The target is the DUF2345 domain-containing protein from *Escherichia coli*; the sequence shown may be only one domain of it.

Target sequence: LFANKGAISVQAQNDLMELLAQKSIEITSTEDEIKITAKKKITLNGGGSYIPLDACGIEAGTPGEYNVKAGYYGRKPKAKLTPELMAFPVIESGEFNAKFLFTDDDGLPYANTKYIACFSDGTQKEGITDENGYTENFNTDSKQTIDVRLLNQNIDMILGGVHE

Starting binder, the first reference: MRRRRRYMRIEGILSSSKTPEKRVIIRRLDERTLLVEVPDANKSAEVFLKRVGDAFYARVRLGDTDIELLIRGGRLYVAVDGWEISVPLHNQ

This is the structural model for those sequences.
Amino acid sequence: LFANKGAISVQAQNDLMELLAQKSIEITSTEDEIKITAKKKITLNGGGSYIPLDACGIEAGTPGEYNVKAGYYGRKPKAKLTPELMAFPVIESGEFNAKFLFTDDDGLPYANTKYIACFSDGTQKEGITDENGYTENFNTDSKQTIDVRLLNQNIDMILGGVHE
Amino acid sequence: MRRRRRYMRIEGILSSSKTPEKRVIIRRLDERTLLVEVPDANKSAEVFLKRVGDAFYARVRLGDTDIELLIRGGRLYVAVDGWEISVPLHNQ
Repeated sequence: LFANKGAISVQAQNDLMELLAQKSIEITSTEDEIKITAKKKITLNGGGSYIPLDACGIEAGTPGEYNVKAGYYGRKPKAKLTPELMAFPVIESGEFNAKFLFTDDDGLPYANTKYIACFSDGTQKEGITDENGYTENFNTDSKQTIDVRLLNQNIDMILGGVHE
Repeated sequence: MRRRRRYMRIEGILSSSKTPEKRVIIRRLDERTLLVEVPDANKSAEVFLKRVGDAFYARVRLGDTDIELLIRGGRLYVAVDGWEISVPLHNQ
């Protein structure tokens, strides 16, 4: 991935972002800062040593030596930083929408038919198609896998192979 | 008194805050043939799915819409522009 002009933005807007390498991961800003922010917790682990940061405090633990080399060492009162986090307007409505129409070959609607929609984020919604065969509009934070099961009108028919 | 099930016709209406609404219509014509329509692009195709292992598969591009189609285990799977939808088949 490369940008000669302009920024690069990489986002997992509603799920995990994972960086994994068998060898080194290198992160460098040659002229400015690297900022790392988490709402709940940041943990650094290396070779048995660790530094967690969360609302309960900061701990530096090690099976080895802990050396501090500084021009000044001091103690200051407690303080709290409220980080600026990117706000995704996803709580009240999703950025993506999907709606489905179910009919037979002749255009006769699967009207007033119960359905279960299972989403790749693990949630599910139950509903009933309208008189024209439409589901509700599904608002989601990302494009997803949606498994739709139509119920009631064809429980035995959905299991088609077993009714023979 | 079980009757022969009709094939299901599925219309997906997909949108985002940054893109216009896109309609994708999929109708099963027979065991291995689907009619796929993208009305907004005024494009359609009869798509014959070829056997891949235990499934029937095809990929089609209609206008700038890329559509993958798979039939496995009595279900139809459709991937469109990052969406994936699965529904039971009713053609027994």

Every structure and every effect on binding reported here is computed; none has been measured.

## S16R and E84D

The first mutant carries the substitutions S16R and E84D, and its predicted affinity decreases relative to the starting design. In the reference, S16 sits at the end of binder strand 1 and lies against target F96. E84, in binder strand 9, covers target T145 and hydrogen-bonds to it, while its backbone pairs with target Q144 and I146. The mutant's complex is not modelled with confidence, so its new contacts cannot be read. A plausible reason is that R16 brings bulk and charge to an aromatic surface that a small serine had covered, but the two substitutions are not separated. The reference is unchanged.

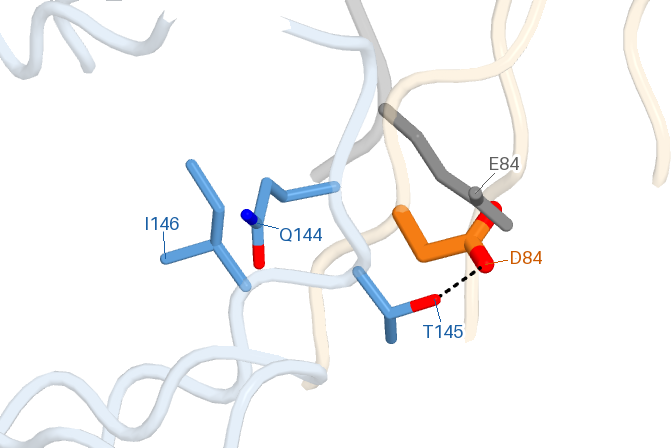
Close-up of E84D near target Q144, T145 and I146, with the old side chain in gray, the new one in orange and the target's residues in blue. Throughout, dashed lines are the polar contacts of just the one model drawn; the text counts only contacts that most of the models share.

## G12V and E84P

Combining G12V with E84P is predicted to improve binding, and this mutant becomes the reference. G12, in the middle of strand 1, only grazes target K99 and F100; V12 lies firmly against F100. At position 84, proline still covers target T145 and keeps the backbone hydrogen bond with I146, but the bond with Q144 and the glutamate side chain's bond to T145 are gone. Nearby, the binder's W83 side chain gains a hydrogen bond to the backbone of Q144 and loses its contact with I146. The added nonpolar surface of V12 against an aromatic residue probably helps, though the share due to E84P is unknown.

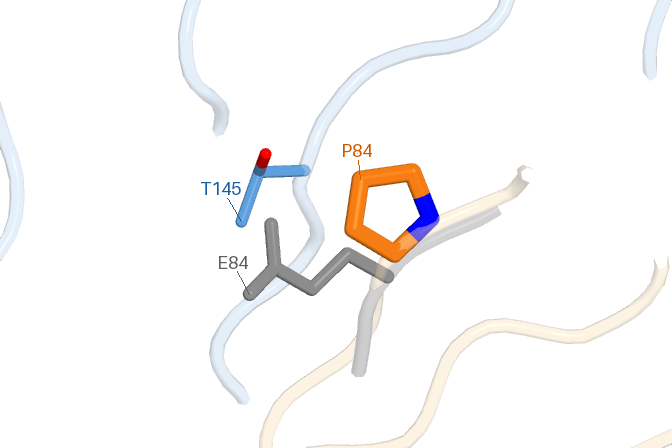
Close-up of E84P beside target T145, with the old binder laid onto the new pose.

## I10V, L76A, I85V and N91E

With I10V, L76A, I85V and N91E together, predicted affinity increases by a large margin, and the mutant is the new reference. The two valines keep the nonpolar contacts of the isoleucines they replace: V10 on target F102 from strand 1, and V85 on target F100 from strand 9. Position 76, in strand 8, has no steady target contact before or after. N91, in the loop near the binder's end, gives up its contact and hydrogen bond with target N152, and E91 finds no steady partner. Elsewhere, the backbone of R9 now bonds to target T103 and S86 bonds to target D147, while W83 leaves A98. These modest exchanges do not explain so large a gain.

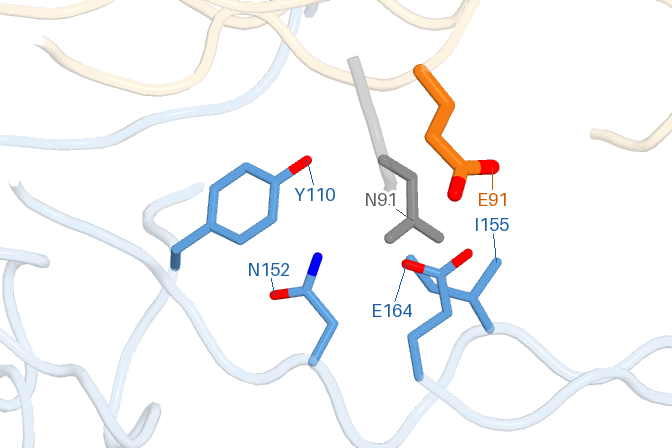
Close-up of N91E in the region of target Y110, N152, I155 and E164.

## M8Q, I13L, K18E and V87L

The mutant with M8Q, I13L, K18E and V87L shows a large drop in predicted affinity. Three of these positions touch the target in the reference: M8 lies on F102 and Y110, I13 covers K99 and Y134 while its backbone pairs with K99, and V87 rests on F100 and F102. K18, in a loop, has no steady contact. The model gives no dependable placement for the mutant, so none of these contacts can be followed. Q8 may contribute by putting a polar side chain where a nonpolar one met two aromatic residues, but the other substitutions could matter as much. The reference stays as it was.

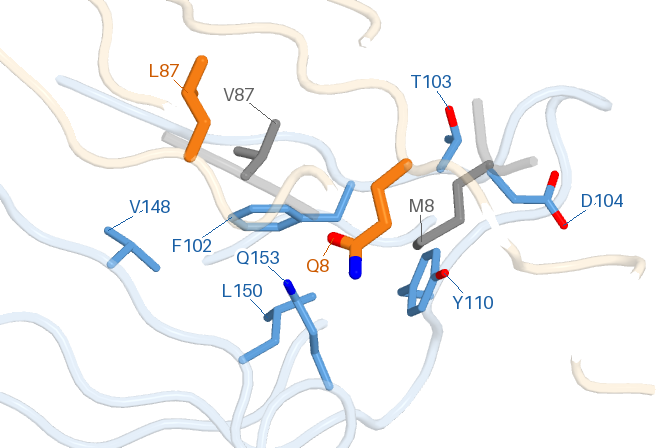
Close-up of M8Q and V87L, with target F102, T103, D104, Y110, V148, L150 and Q153 drawn.

## V10T and I13V

V10T and I13V, both in strand 1, are together predicted to impair binding. T10 remains against target F102, much as V10 does. V13 keeps the backbone pairing with target K99 and the contact with that residue, but no longer reaches Y134. The backbone hydrogen bond from R9 to T103 also disappears. Both changes reduce the nonpolar character of the strand, one by adding a hydroxyl group and the other by trimming the side chain, which may account for the loss. The reference is retained.

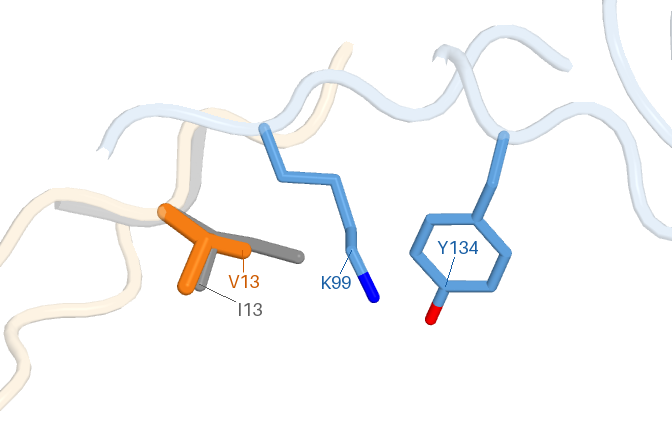
Close-up of I13V beside target K99 and Y134.

## M1Y, I13N and L14M

A large decrease in predicted affinity follows M1Y, I13N and L14M. Position 1 has no steady contact with the target in either version. N13 preserves the backbone pairing with target K99 and still touches that residue, yet loses Y134. M14 merely brushes target N97 and A98, where L14 sits squarely on A98. The mutant does gain contacts, from W83 to A98, from S86 to D147 and from E91 to Y110, but R9 loses its bond to T103 and P88 its contact with L150. The polar asparagine is a likely burden at a position where isoleucine offers nonpolar surface. The earlier reference remains in place.

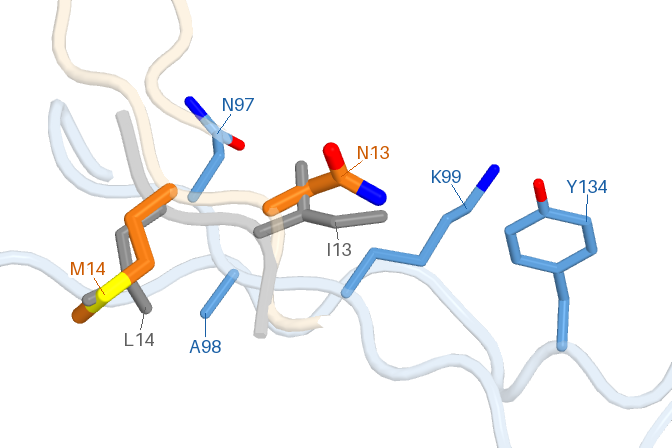
Close-up of I13N and L14M facing target N97, A98, K99 and Y134.

## L14F and P88V

L14F with P88V is predicted to impair binding severely. F14 makes only light contact with target N97 and A98, in place of leucine's firm contact with A98. At the end of strand 9, P88 covers target F102 and L150; V88 leaves both and lies on R149 instead. The backbone of Y7 gains a bond with target D105, while R9 loses T103 and W83 loses its hydrogen bond to the backbone of Q144. Trading two nonpolar neighbors for a charged one at position 88 may be part of the cause, although L14F is not ruled out. The reference does not change.

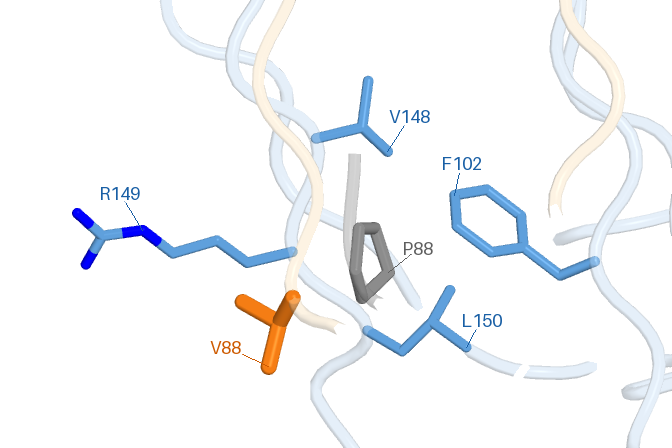
Close-up of P88V near target F102, V148, R149 and L150.

## S86L and P88V

In this mutant S86L accompanies P88V, and predicted affinity again falls far below the reference. S86 uses its backbone to pair with target I146 and V148 and its side chain to hydrogen-bond to D147. L86 keeps the backbone pairing but can only lie against D147. V88 gains a backbone bond with V148 and rests on R149, having left F102 and L150. The whole binder shifts, and contacts from R9 to T103, R75 to the backbone of V148, and P84 to T145 are lost. Leucine cannot replace serine's hydrogen bond to a charged aspartate, which may contribute. The reference carries on unaltered.

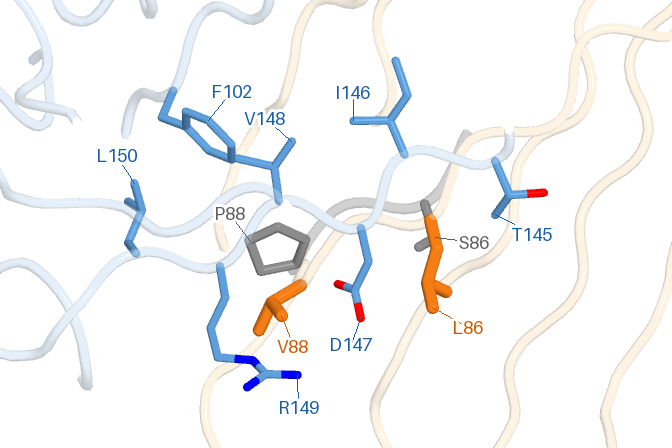
Close-up of S86L and P88V, with target F102 and the stretch from T145 to L150 drawn.

## S16A, R27A, W83M and P84D

Predicted affinity decreases greatly with S16A, R27A, W83M and P84D. A16 still covers target F96, and D84 still covers T145 and bonds through its backbone with I146, so the visible losses lie at the other two positions. R27, in strand 2, hydrogen-bonds through its side chain to the backbone of target D105; A27 reaches nothing. W83 lies on target F96 and K143 and bonds to the backbone of Q144, whereas M83 just grazes K143. Losing the broad aromatic side chain of W83, along with its hydrogen bond, is a reasonable explanation, but the mutant does not isolate it. The reference holds.

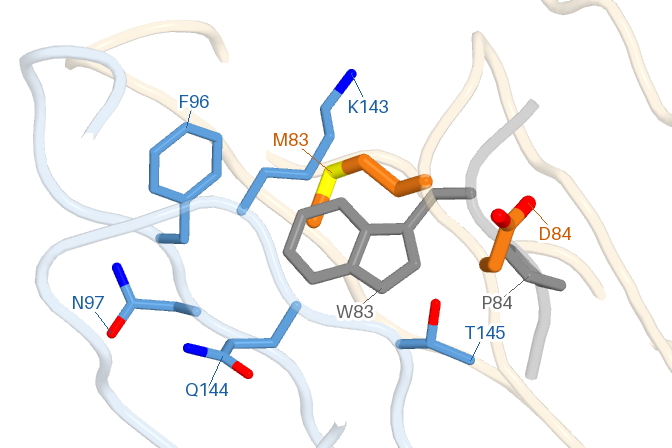
Close-up of W83M and P84D near target F96, N97, K143, Q144 and T145.

## M1N, S44R, A58G and G74D

M1N, S44R, A58G and G74D together leave predicted affinity about level with the reference. None of the four positions has a steady target contact, before or after substitution. Some contacts do change elsewhere: R27 forms a salt bridge with target D105, S86 touches D147 without hydrogen-bonding to it, R9 loses its bond to T103, and V87 loses F102. The near-neutral result fits the distance of the substituted side chains from the interface. The mutant is not carried forward.

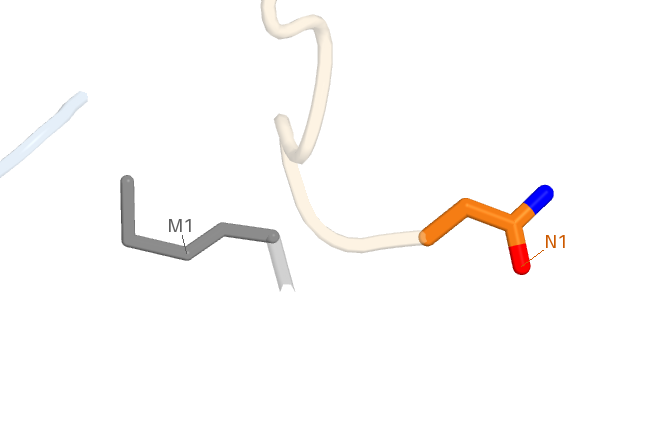
Close-up of M1N, with the old binder laid onto the new pose and no target residue near enough to be drawn.

## E11R, V12K, S17L and P84Q

The combination of E11R, V12K, S17L and P84Q brings a steep fall in predicted affinity. In the reference, E11 pairs through its backbone with target L101 and covers it, V12 lies on F100, S17 pairs with E95 and touches it, and P84 covers T145. No reliable arrangement of the mutant on the target emerges, so the fate of each contact is unknown. K12 is a likely problem, since it sets a charged side chain against an aromatic residue that valine covers, but three other interface positions change with it. The reference is kept.

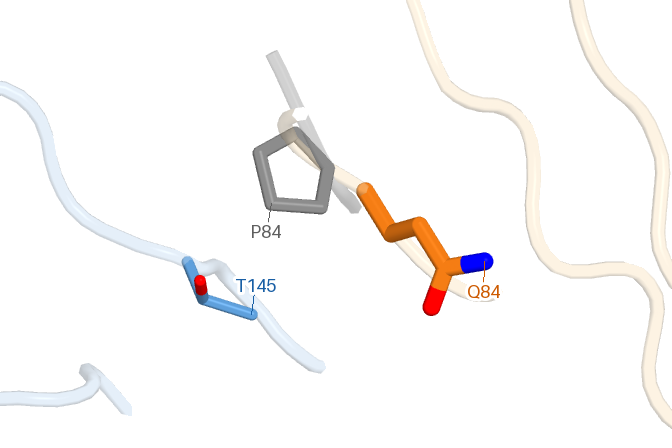
Close-up of P84Q beside target T145, with the variant laid onto the earlier design's pose.

## Y7D, E11H and L14M

Y7D, E11H and L14M produce no clear change in predicted affinity. D7 grazes target D104, D105 and Y110, much as Y7 grazes the first two. H11 keeps both the backbone pairing and the side-chain contact with target L101. M14 again makes only light contact with N97 and A98, so L14M by itself is an unlikely cause of the large loss seen when it accompanied I13N. New arginine contacts appear, from R9 to the backbone of D105, from R23 to Y134, and from R27 to D105 as a salt bridge, while the backbone bond from R9 to T103 is lost. These gains may offset the cost of placing D7 near two acidic residues. The reference stands.

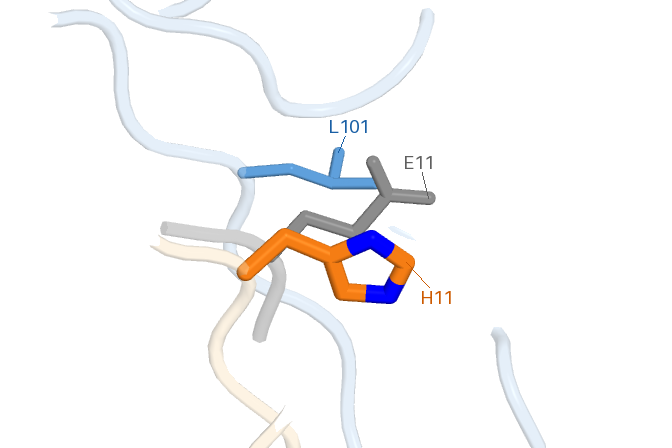
Close-up of E11H beside target L101.

## V12A, L14A and V87K

For V12A, L14A and V87K, the computed outcome is a large loss of affinity. V12 covers target F100, L14 covers A98, and V87 spans F100 and F102 in the reference. The mutant has no trustworthy modelled position, so its contacts cannot be compared. All three substitutions remove nonpolar surface, and K87 also introduces a charge beside two phenylalanines, which suits the result without showing which change weighs most. The reference is unaffected.

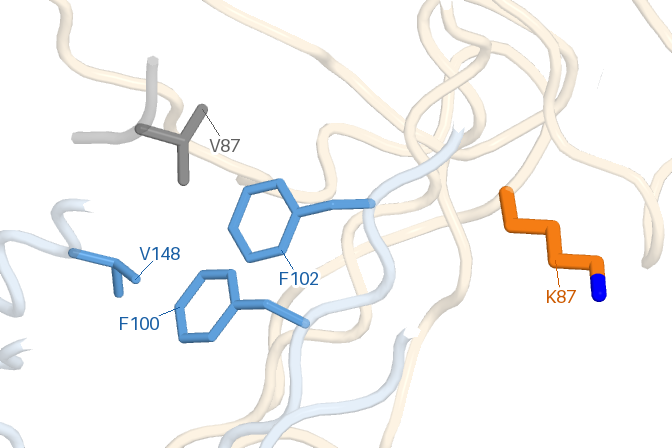
Close-up of V87K near target F100, F102 and V148, with the variant laid onto the earlier design's pose.

## M8I, G82N and V87F

The mutant with M8I, G82N and V87F is predicted to improve binding, and it replaces the reference. I8 keeps the contacts of M8 with target F102 and Y110, and F87 keeps those of V87 with F100 and F102. N82, in the loop before strand 9, lightly touches target K143, which G82 does not. S86 gains contact with D147, and E91 now hydrogen-bonds to Y110. Against this, R6 loses a salt bridge with D104, R75 loses one with D147, and R9 loses its backbone bond to T103. The larger aromatic side chain of F87, set against two target phenylalanines, may outweigh these losses, though the gain belongs to the set.

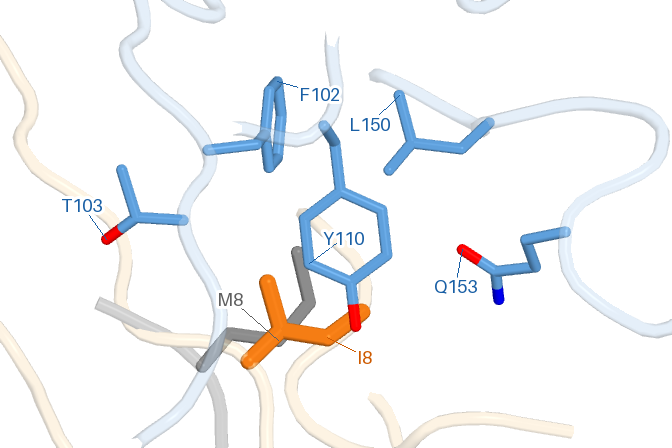
Close-up of M8I, with target F102, T103, Y110, L150 and Q153 drawn.

## N42G and K50R

N42G and K50R leave predicted affinity essentially where it was. Position 42, in strand 4, and position 50, in strand 5, have no steady target contact in either version. The only change noted at the interface is that S17 no longer rests against target E95. Substitutions this far from the target would be expected to matter little unless they disturb the fold. The reference is not replaced.

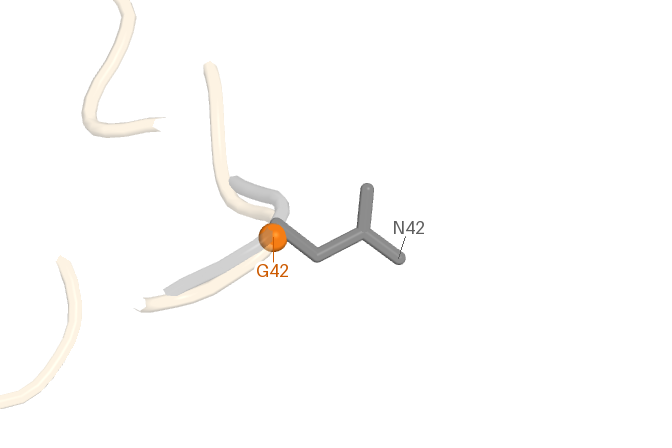
Close-up of N42G, where no target residue is near enough to be drawn.

## R5M, L14I, S15I and S16G

R5M, L14I, S15I and S16G are together predicted to impair binding by a wide margin. R5 lies on target D104 and forms a salt bridge with it; M5 has no steady contact, although neighboring R6 takes up a salt bridge with the same aspartate. I14 only skims N97 and A98. I15 keeps the backbone pairing of S15 with target N97. G16 has slight contact with E95 and F96, where S16 covers F96. Glycine has no side chain to cover that phenylalanine, which may add to the loss, but four simultaneous changes leave the main cause open. The reference persists.

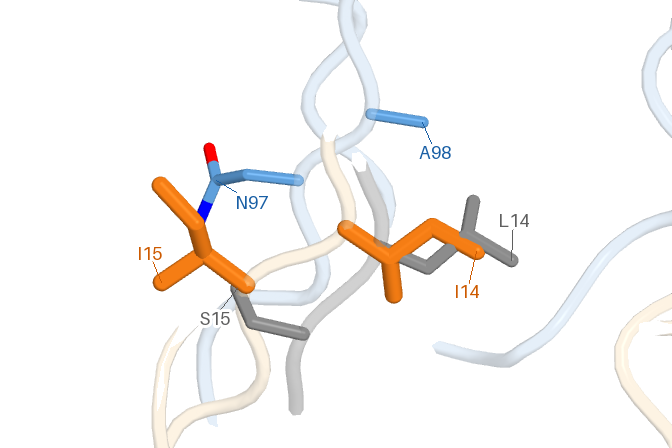
Close-up of L14I and S15I beside target N97 and A98.

## L35Y and Q92N

Predicted affinity hardly moves with L35Y and Q92N. Position 35, in strand 3, has no steady target contact with either side chain. At the binder's last residue, the backbone of Q92 hydrogen-bonds to target N154; N92 loses that bond and only grazes Q153. S17 also loses its contact with E95. The bond at the chain end therefore seems to contribute little, since its loss has no clear effect. The reference remains the same.

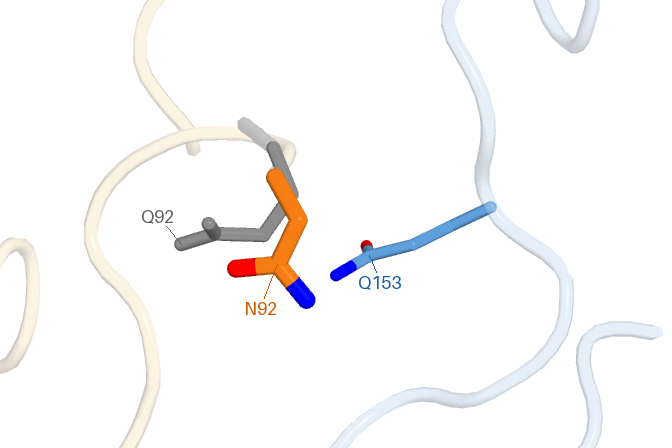
Close-up of Q92N near target Q153, with the old binder laid onto the new pose.

## V12N, I13V and L14E

V12N, I13V and L14E alter three consecutive residues of strand 1, and predicted affinity drops sharply. In the reference, V12 covers target F100, I13 pairs with K99 and covers it, and L14 lies on A98. The mutant's pose is too uncertain to show what replaces these contacts. N12 and E14 put a polar and a charged side chain where nonpolar ones meet F100 and A98, a probable source of the loss, though the model does not divide it among the three. The reference is not displaced.

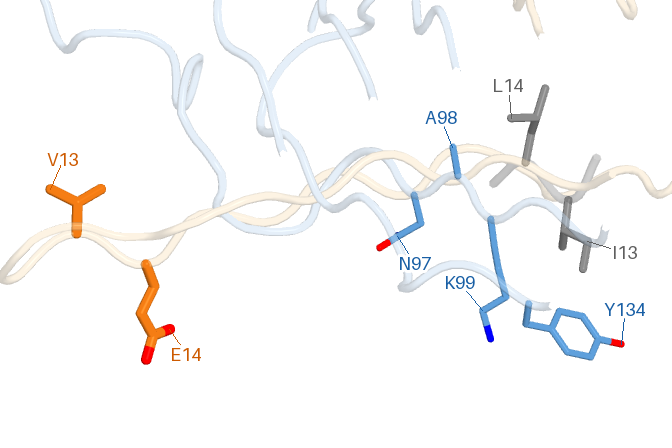
Close-up of I13V and L14E near target N97, A98, K99 and Y134, with the variant laid onto the earlier design's pose.

## Overall best design

The best design is the mutant that introduced M8I, G82N and V87F, which also carries G12V and E84P, then I10V, L76A, I85V and N91E. Its predicted affinity is far higher than that of the starting binder, and its interface is modelled with confidence.

Final sequence: MRRRRRYIRVEVILSSSKTPEKRVIIRRLDERTLLVEVPDANKSAEVFLKRVGDAFYARVRLGDTDIELLIRGGRAYVAVDNWPVSFPLHEQ

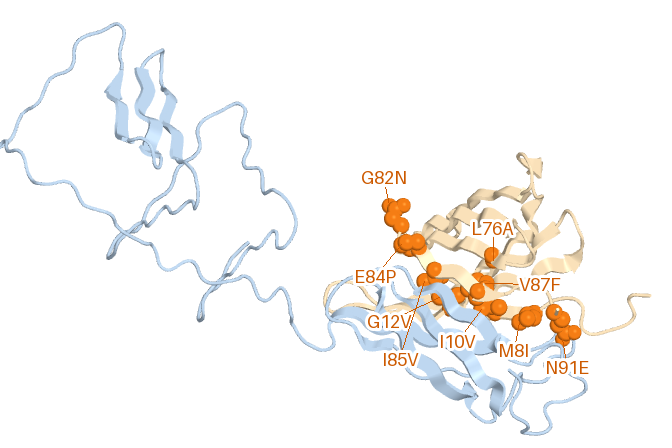
The whole final complex, with the target in pale blue, the binder in pale orange and the side chains that differ from the start shown as orange spheres.

## What this target wants from a binder

The predictions favor two binder strands carrying the interface. Strand 1 pairs with the target stretch from E95 to T103, and strand 9 with the stretch from Q144 to V148.

The target's F100 and F102 call for nonpolar partners. Isoleucine at 8, valine at 10, 12 and 85, and phenylalanine at 87 fill these places in the best design. Polar or charged replacements at 8, 10, 12 and 87 occur only in mutants with lower predicted affinity, always alongside other changes. Size matters less clearly: V12A and V87L also appear only in losing sets.

Isoleucine is the safest choice at 13, as valine, leucine and asparagine all accompany losses. Leucine is favored at 14, where methionine is tolerated in one set, while phenylalanine, alanine, isoleucine and glutamate appear only in losing ones. Position 11 accepts histidine in place of glutamate.

In strand 9, the predictions support tryptophan at 83, proline at 84 and 88, and serine at 86, where it can hydrogen-bond to D147. Aspartate and glutamine at 84, and valine at 88, occur only in weaker mutants. At 16, a small serine suits F96; arginine and glycine fare poorly in company, and alanine keeps the contact but is never tested alone.

Arginines at 5 and 27 suit the acidic loop around D104 and D105, and removing either coincides with a large loss, though never in isolation. Positions away from the interface, such as 42 and 50, tolerate the changes tried with little predicted effect. The main things to avoid are charged or polar side chains against the phenylalanines and several simultaneous changes along strand 1.